# Reading substitutions in a minibinder against a BolA family regulator

The target is a BolA family transcriptional regulator from Pseudomonadota: MMDQDVIKNAIIAAVPDAEVTILDPMNDGVHLQCVVIAPSLEQYSRVERQKLVNNSIKQYFDSGELHALGIKIKTK

The starting minibinder is: QDEWDVYFNVATLRHARRHIRVVLAILRSHGGIEESEVEIYLEGGKIHVNVGTSPEVVLELLKAIKRLKEEDAAEEAAQ

Every structure and outcome here is a model's prediction, not a laboratory measurement.

## 1. F8->D and L59->V

In the starting design, our baseline, F8 on the binder's first strand rests against target A68, and L59 on its second helix against target P25. Would this mutant hurt the binder's grip?

Yes, predicted binding weakens sharply. V59 still reaches P25, but D8 only grazes target H67. A charge replacing a hydrophobic ring is the likelier culprit.

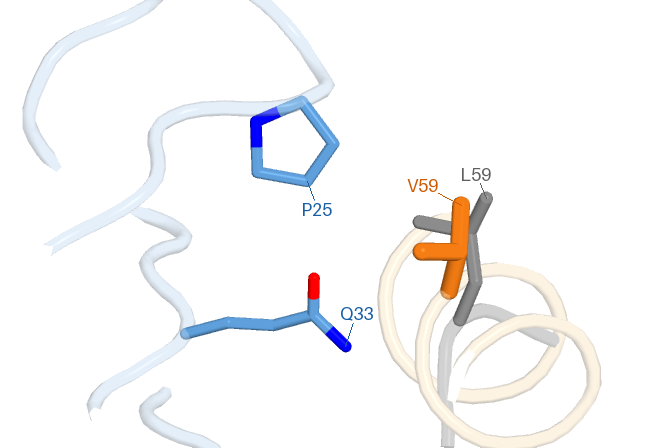
L59->V beside target P25 and Q33, with the old side chain gray, the new one orange and target residues blue. Each close-up shows one of several predicted models, with close polar atoms joined by dashes; a bond that most other predictions lack is treated as absent in the text.

## 2. N9->P and V51->I

First-strand N9 brushes target F61, D62 and H67, while third-strand V51 makes no lasting contact. Is this mutant an improvement?

No, predicted binding is neither better nor worse. P9 settles against F61 and I51 stays uninvolved. Contacts lost elsewhere may offset the gain.

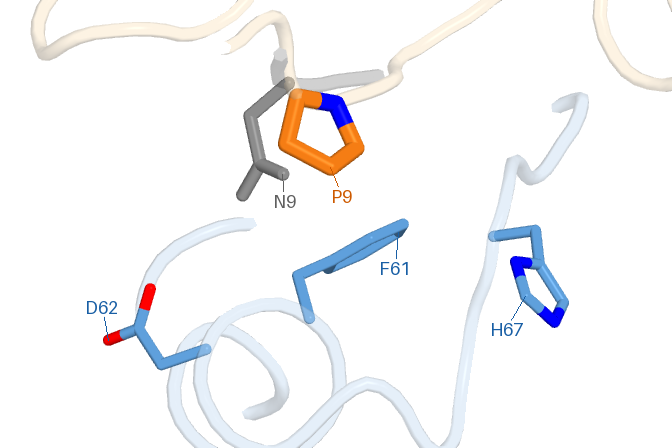
N9->P with target F61, D62 and H67.

## 3. Q1->Y and E39->H

Terminal Q1 has no stable partner, and second-strand E39 forms a salt bridge with target K51. Does binding rise, fall or hold?

It is predicted to hold. Y1 finds no partner either, and H39 only skims target R46, so the K51 bridge seems dispensable.

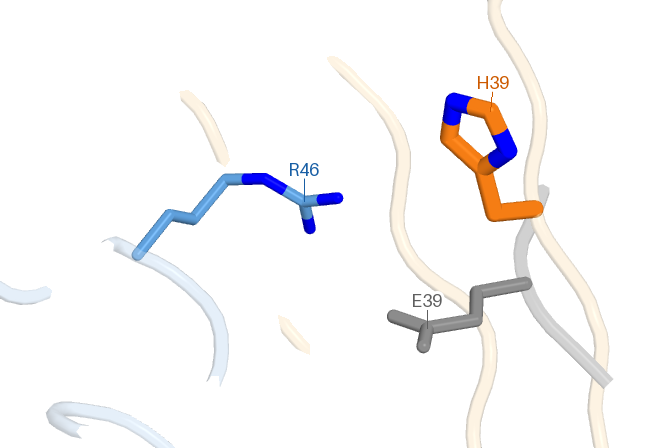
E39->H near target R46, with the old binder laid onto the new pose.

## 4. Y7->V and K69->Q

First-strand Y7 lies against target N54 and F61 and pairs backbones with target L69. Second-helix K69 hardly reaches target H67. Is the interaction likely to be reinforced?

Yes, predicted binding improves, and this mutant becomes the baseline. V7 keeps F61 and the pairing, while Q69 hydrogen-bonds to target H31 and the H67 backbone. Binder D5 trades its polar bonds to target R46 and Q50 for one to N54. Valine suits a strand and glutamine adds polar anchoring, so either could be responsible.

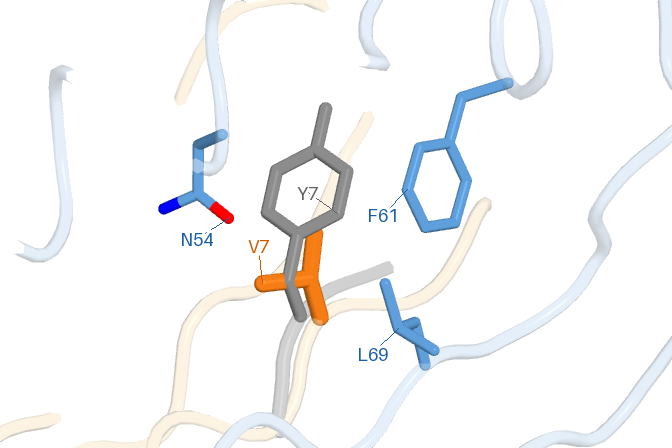
Y7->V with target N54, F61 and L69.

## 5. F8->M and K46->I

Binder F8 touches target A68. Third-strand K46 leans on target F61 and bridges to D62, though close to the like-charged K58. Would this pair loosen the hold?

Yes, the predicted loss is large. I46 keeps F61 but cannot form the salt bridge, and flexible M8 only grazes its target neighbors. Either change may matter.

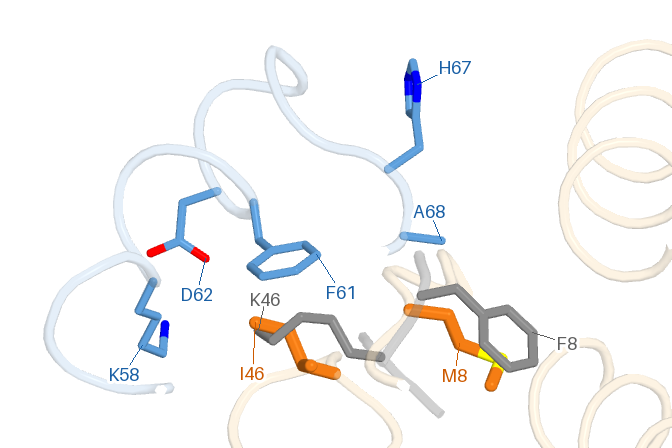
K46->I and F8->M among target K58, F61, D62, H67 and A68.

## 6. F8->I and L59->M

These binder positions contact target A68 and P25, respectively. Do the new side chains improve binding?

No, the prediction is about level. M59 keeps P25, while I8 hardly touches A68. Position 8 apparently can do without a ring here, perhaps because isoleucine is both bulky and well suited to a strand.

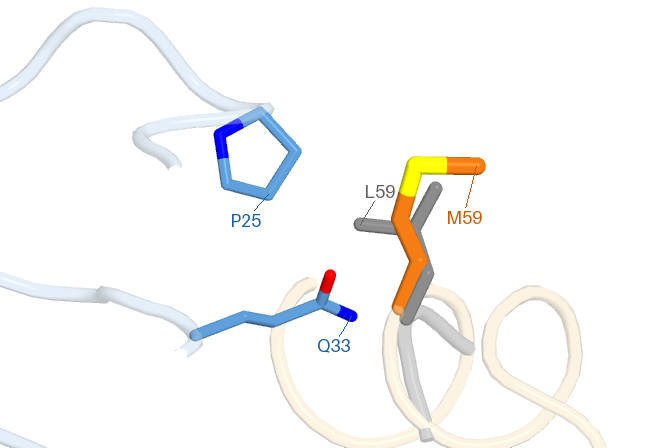
L59->M beside target P25 and Q33.

## 7. K46->R and L62->Y

Binder K46 engages target F61 and D62, and second-helix L62 sits against target Q33. Is binding increased, decreased or unchanged?

Decreased, the model predicts. R46 preserves both contacts. Y62 spreads across target P25, M26 and H31 through Q33, hydrogen-bonding to the L32 and G70 backbones. Added contact need not mean better fit, and the ring may crowd this spot.

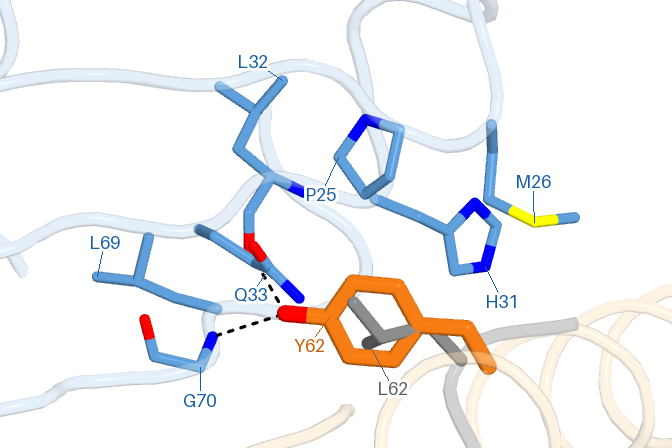
L62->Y among target P25, M26, H31, L32, Q33, L69 and G70.

## 8. N9->M and Q69->N

Binder N9 touches target F61, hydrogen-bonds to the F61 and L66 backbones, and pairs with H67. Binder Q69 bonds to H31 and H67. Will this mutant strengthen the interaction?

No, it is expected to undermine it. M9 keeps the packing and pairing without the other hydrogen bonds, and N69 scarcely reaches H31. Asparagine is probably too short to stand in for glutamine.

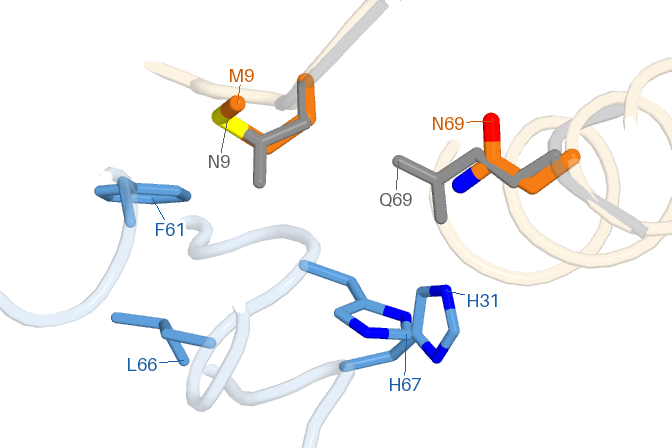
N9->M and Q69->N with target H31, F61, L66 and H67.

## 9. V6->Y and Q69->H

First-strand V6 lightly brushes target L69 and G70, while binder Q69 bonds to H31 and H67. Would the grip suffer?

Yes, the model predicts much weaker binding. Y6 presses on target Q33 and G70 and hydrogen-bonds to Q33. H69 keeps the H31 bond but merely rests on H67. Binder L62 also picks up new neighbors, suggesting that tyrosine's bulk shifts the fit.

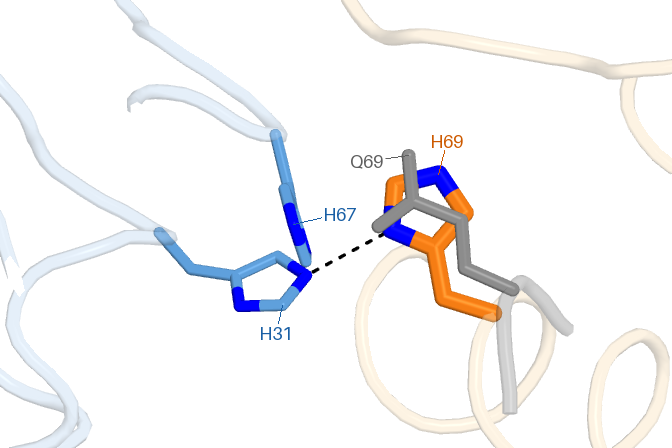
Q69->H with target H31 and H67.

## 10. L59->K and K66->M

On the binder's second helix, L59 touches target P25, and K66 lies against H31 and bridges to D28. Is this mutant a step forward?

No, predicted binding stays much the same. K59 covers P25 and target M26, and M66 keeps H31 without the salt bridge. A long aliphatic stretch may suffice at both positions.

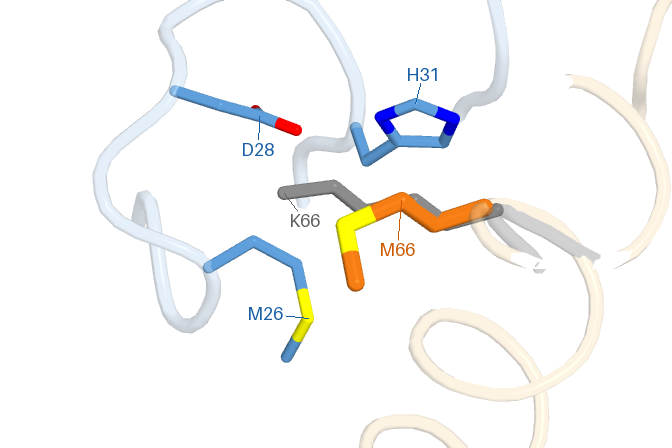
K66->M near target M26, D28 and H31.

## 11. E3->V and H48->Q

First-strand E3 lies along target R46 in a salt bridge, and third-strand H48 grazes target N54. Which way does binding move, if at all?

The prediction is essentially unchanged. V3 hardly touches R46, but binder D5 takes over the bridge, while Q48 replaces D5 as the partner of N54. These swaps may cancel out.

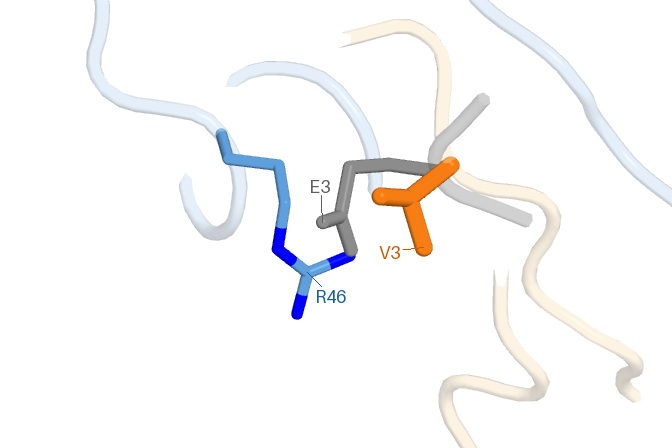
E3->V beside target R46.

## 12. N9->D and P55->N

Binder N9 engages target F61, L66 and H67, while second-helix P55 skims target Q33. Is the interaction likely to firm up?

No, it is predicted to stay as it is. D9 retains only the H67 backbone pairing, and N55 hydrogen-bonds to target K72. Either N9's other bonds matter little or the new one compensates.

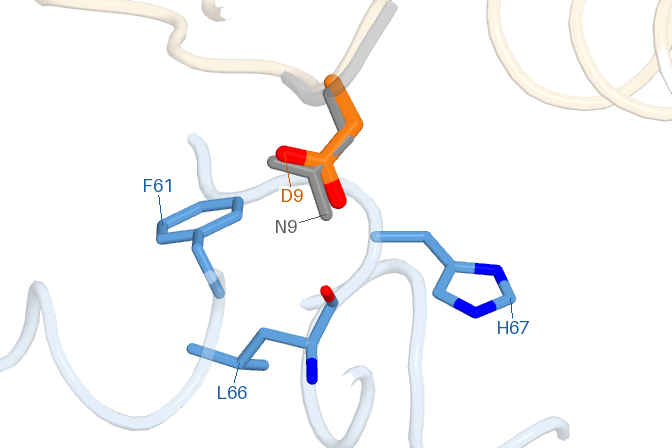
N9->D with target F61, L66 and H67.

## 13. D5->S and V6->W

First-strand D5 rests on target Q50, hydrogen-bonds to N54 and pairs backbones with I71. Binder V6 brushes L69 and G70. Would this mutant damage binding?

Yes, the predicted drop is steep. S5 loses the N54 bond, and W6 lands on G70. Binder L62 gains the same neighbors as with Y6, again suggesting that a large ring here disturbs the fit, though neither ring is tested alone.

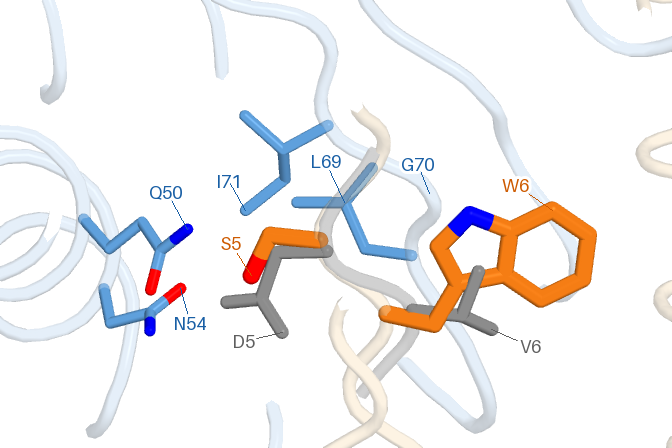
D5->S and V6->W with target Q50, N54, L69, G70 and I71.

## 14. F8->V and L62->D

Binder F8 and L62 sit against target A68 and Q33, respectively. Does this pair make a better binder?

No, it is a large predicted regression. The model cannot place the mutant reliably, so no contacts can be read. Shrinking one hydrophobic side chain and charging another plausibly disrupts the packing of strand and helix against the target.

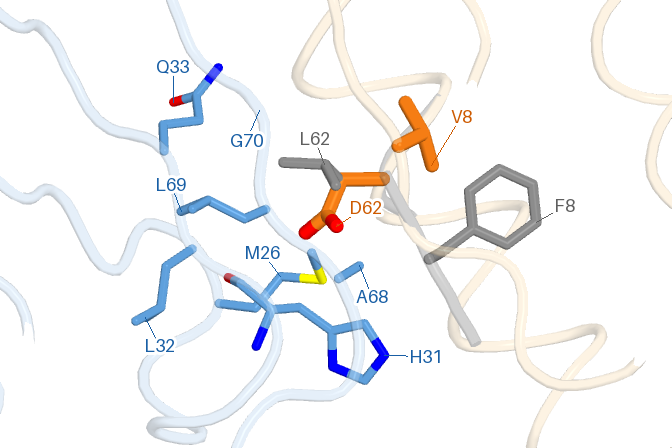
L62->D and F8->V, laid onto the earlier pose, near target M26, H31, L32, Q33, A68, L69 and G70.

## 15. L62->N and Q69->S

Binder L62 touches target Q33, and Q69 bonds to H31 and H67. Does binding go up, go down or stay put?

It goes far down in the prediction. N62 only grazes the target, and S69 has no lasting partner. The helix probably suffers from losing both hydrophobic packing and polar reach.

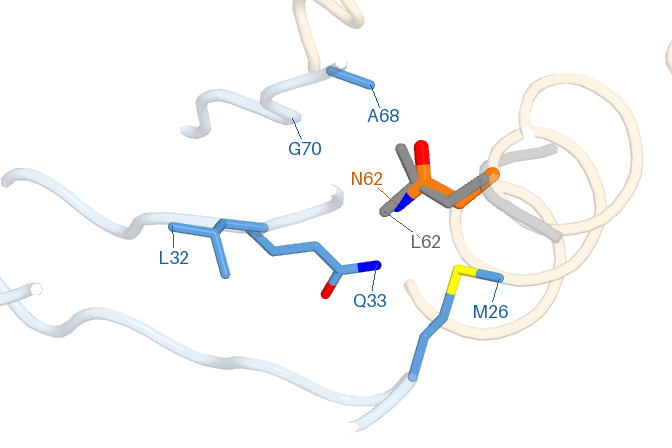
L62->N among target M26, L32, Q33, A68 and G70.

## 16. E3->L and N9->P

Binder E3 bridges to target R46, and N9 engages F61, L66 and H67. Is this mutant likely to bolster the interaction?

Yes, predicted binding improves, giving a new baseline. L3 lies along R46, whose charged tip now hydrogen-bonds to binder N50. P9 rests on F61 without the old hydrogen bonds. Leucine may suit arginine's aliphatic stem, and proline may stiffen the strand's end. The mutant with P9 and I51 was neutral, but on a different baseline, so credit remains unassigned.

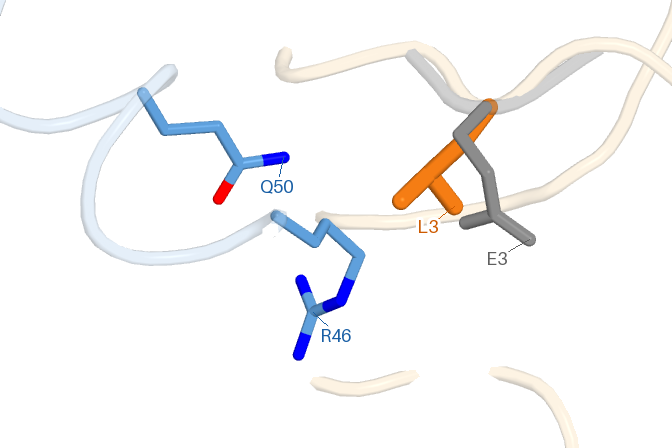
E3->L with target R46 and Q50.

## 17. P55->N and L62->W

The backbone of binder P55 now hydrogen-bonds to target Q33, which L62 also touches. Would these substitutions weaken the grip?

Yes, predicted binding falls heavily. N55 bonds to target K72, and W62 wedges among target M26, H31, A68 and L69. Binder F8 loses A68 and P9 loses F61. Since N55 was tolerated earlier, tryptophan's bulk is the likelier cause.

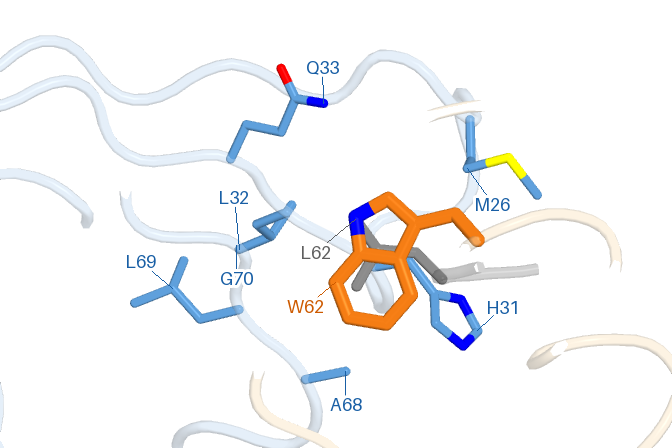
L62->W among target M26, H31, L32, Q33, A68, L69 and G70.

## 18. D2->L and D5->K

D2, in the binder's opening loop, bridges to target K72, while D5 engages Q50, N54 and I71. Is this an improvement?

No, the model predicts a regression. L2 hardly touches K72, and K5 keeps Q50 and the I71 pairing but loses N54. Removing acids and adding a positive charge probably suits this basic patch poorly.

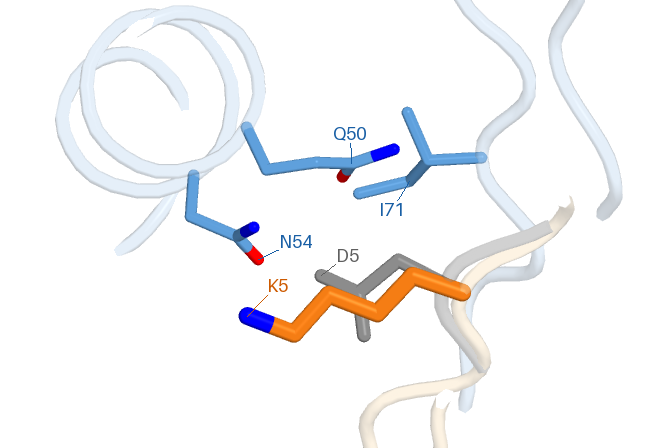
D5->K with target Q50, N54 and I71.

## What this target wants

The best design is mutant 16, carrying E3->L, Y7->V, N9->P and K69->Q. Its modelled interface is confident, and its predicted binding is far better than the starting design's.

Its sequence is: QDLWDVVFPVATLRHARRHIRVVLAILRSHGGIEESEVEIYLEGGKIHVNVGTSPEVVLELLKAIKRLQEEDAAEEAAQ

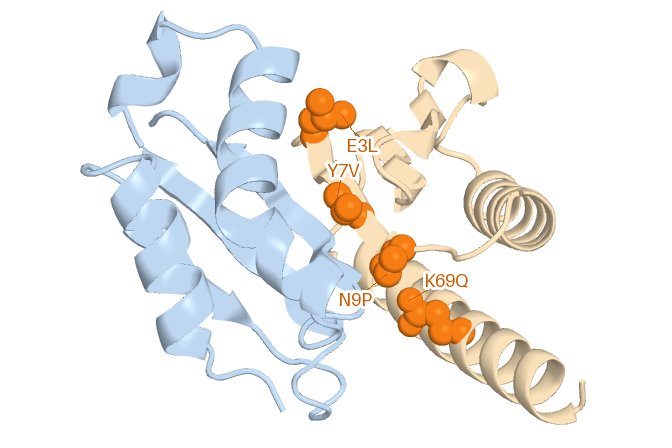
The final complex, with the target pale blue, the binder pale orange and the changed side chains as orange spheres.

Because substitutions come in pairs, preferences at single positions are inferences. The predictions favor a first strand that pairs with the target's through binder positions 5 and 7, with W4, never varied, lying over target G70 to K72. They favor acids at binder positions 2 and 5, leucine at 3 along target R46, a compact valine at 6, phenylalanine or isoleucine at 8, and V7 and P9 against target F61. Binder K46 adds packing on that same ring.

On the second helix, they favor leucine at 62 against target Q33 and glutamine at 69, long enough to reach H31 and H67. Binder positions 59 and 66 accept other long side chains.

The predictions argue against large rings at binder positions 6 and 62, short polar or charged residues at 62, a shorter side chain at 69, and aspartate at 8. Throughout, they favor a side chain that fits over one that simply touches more of the target.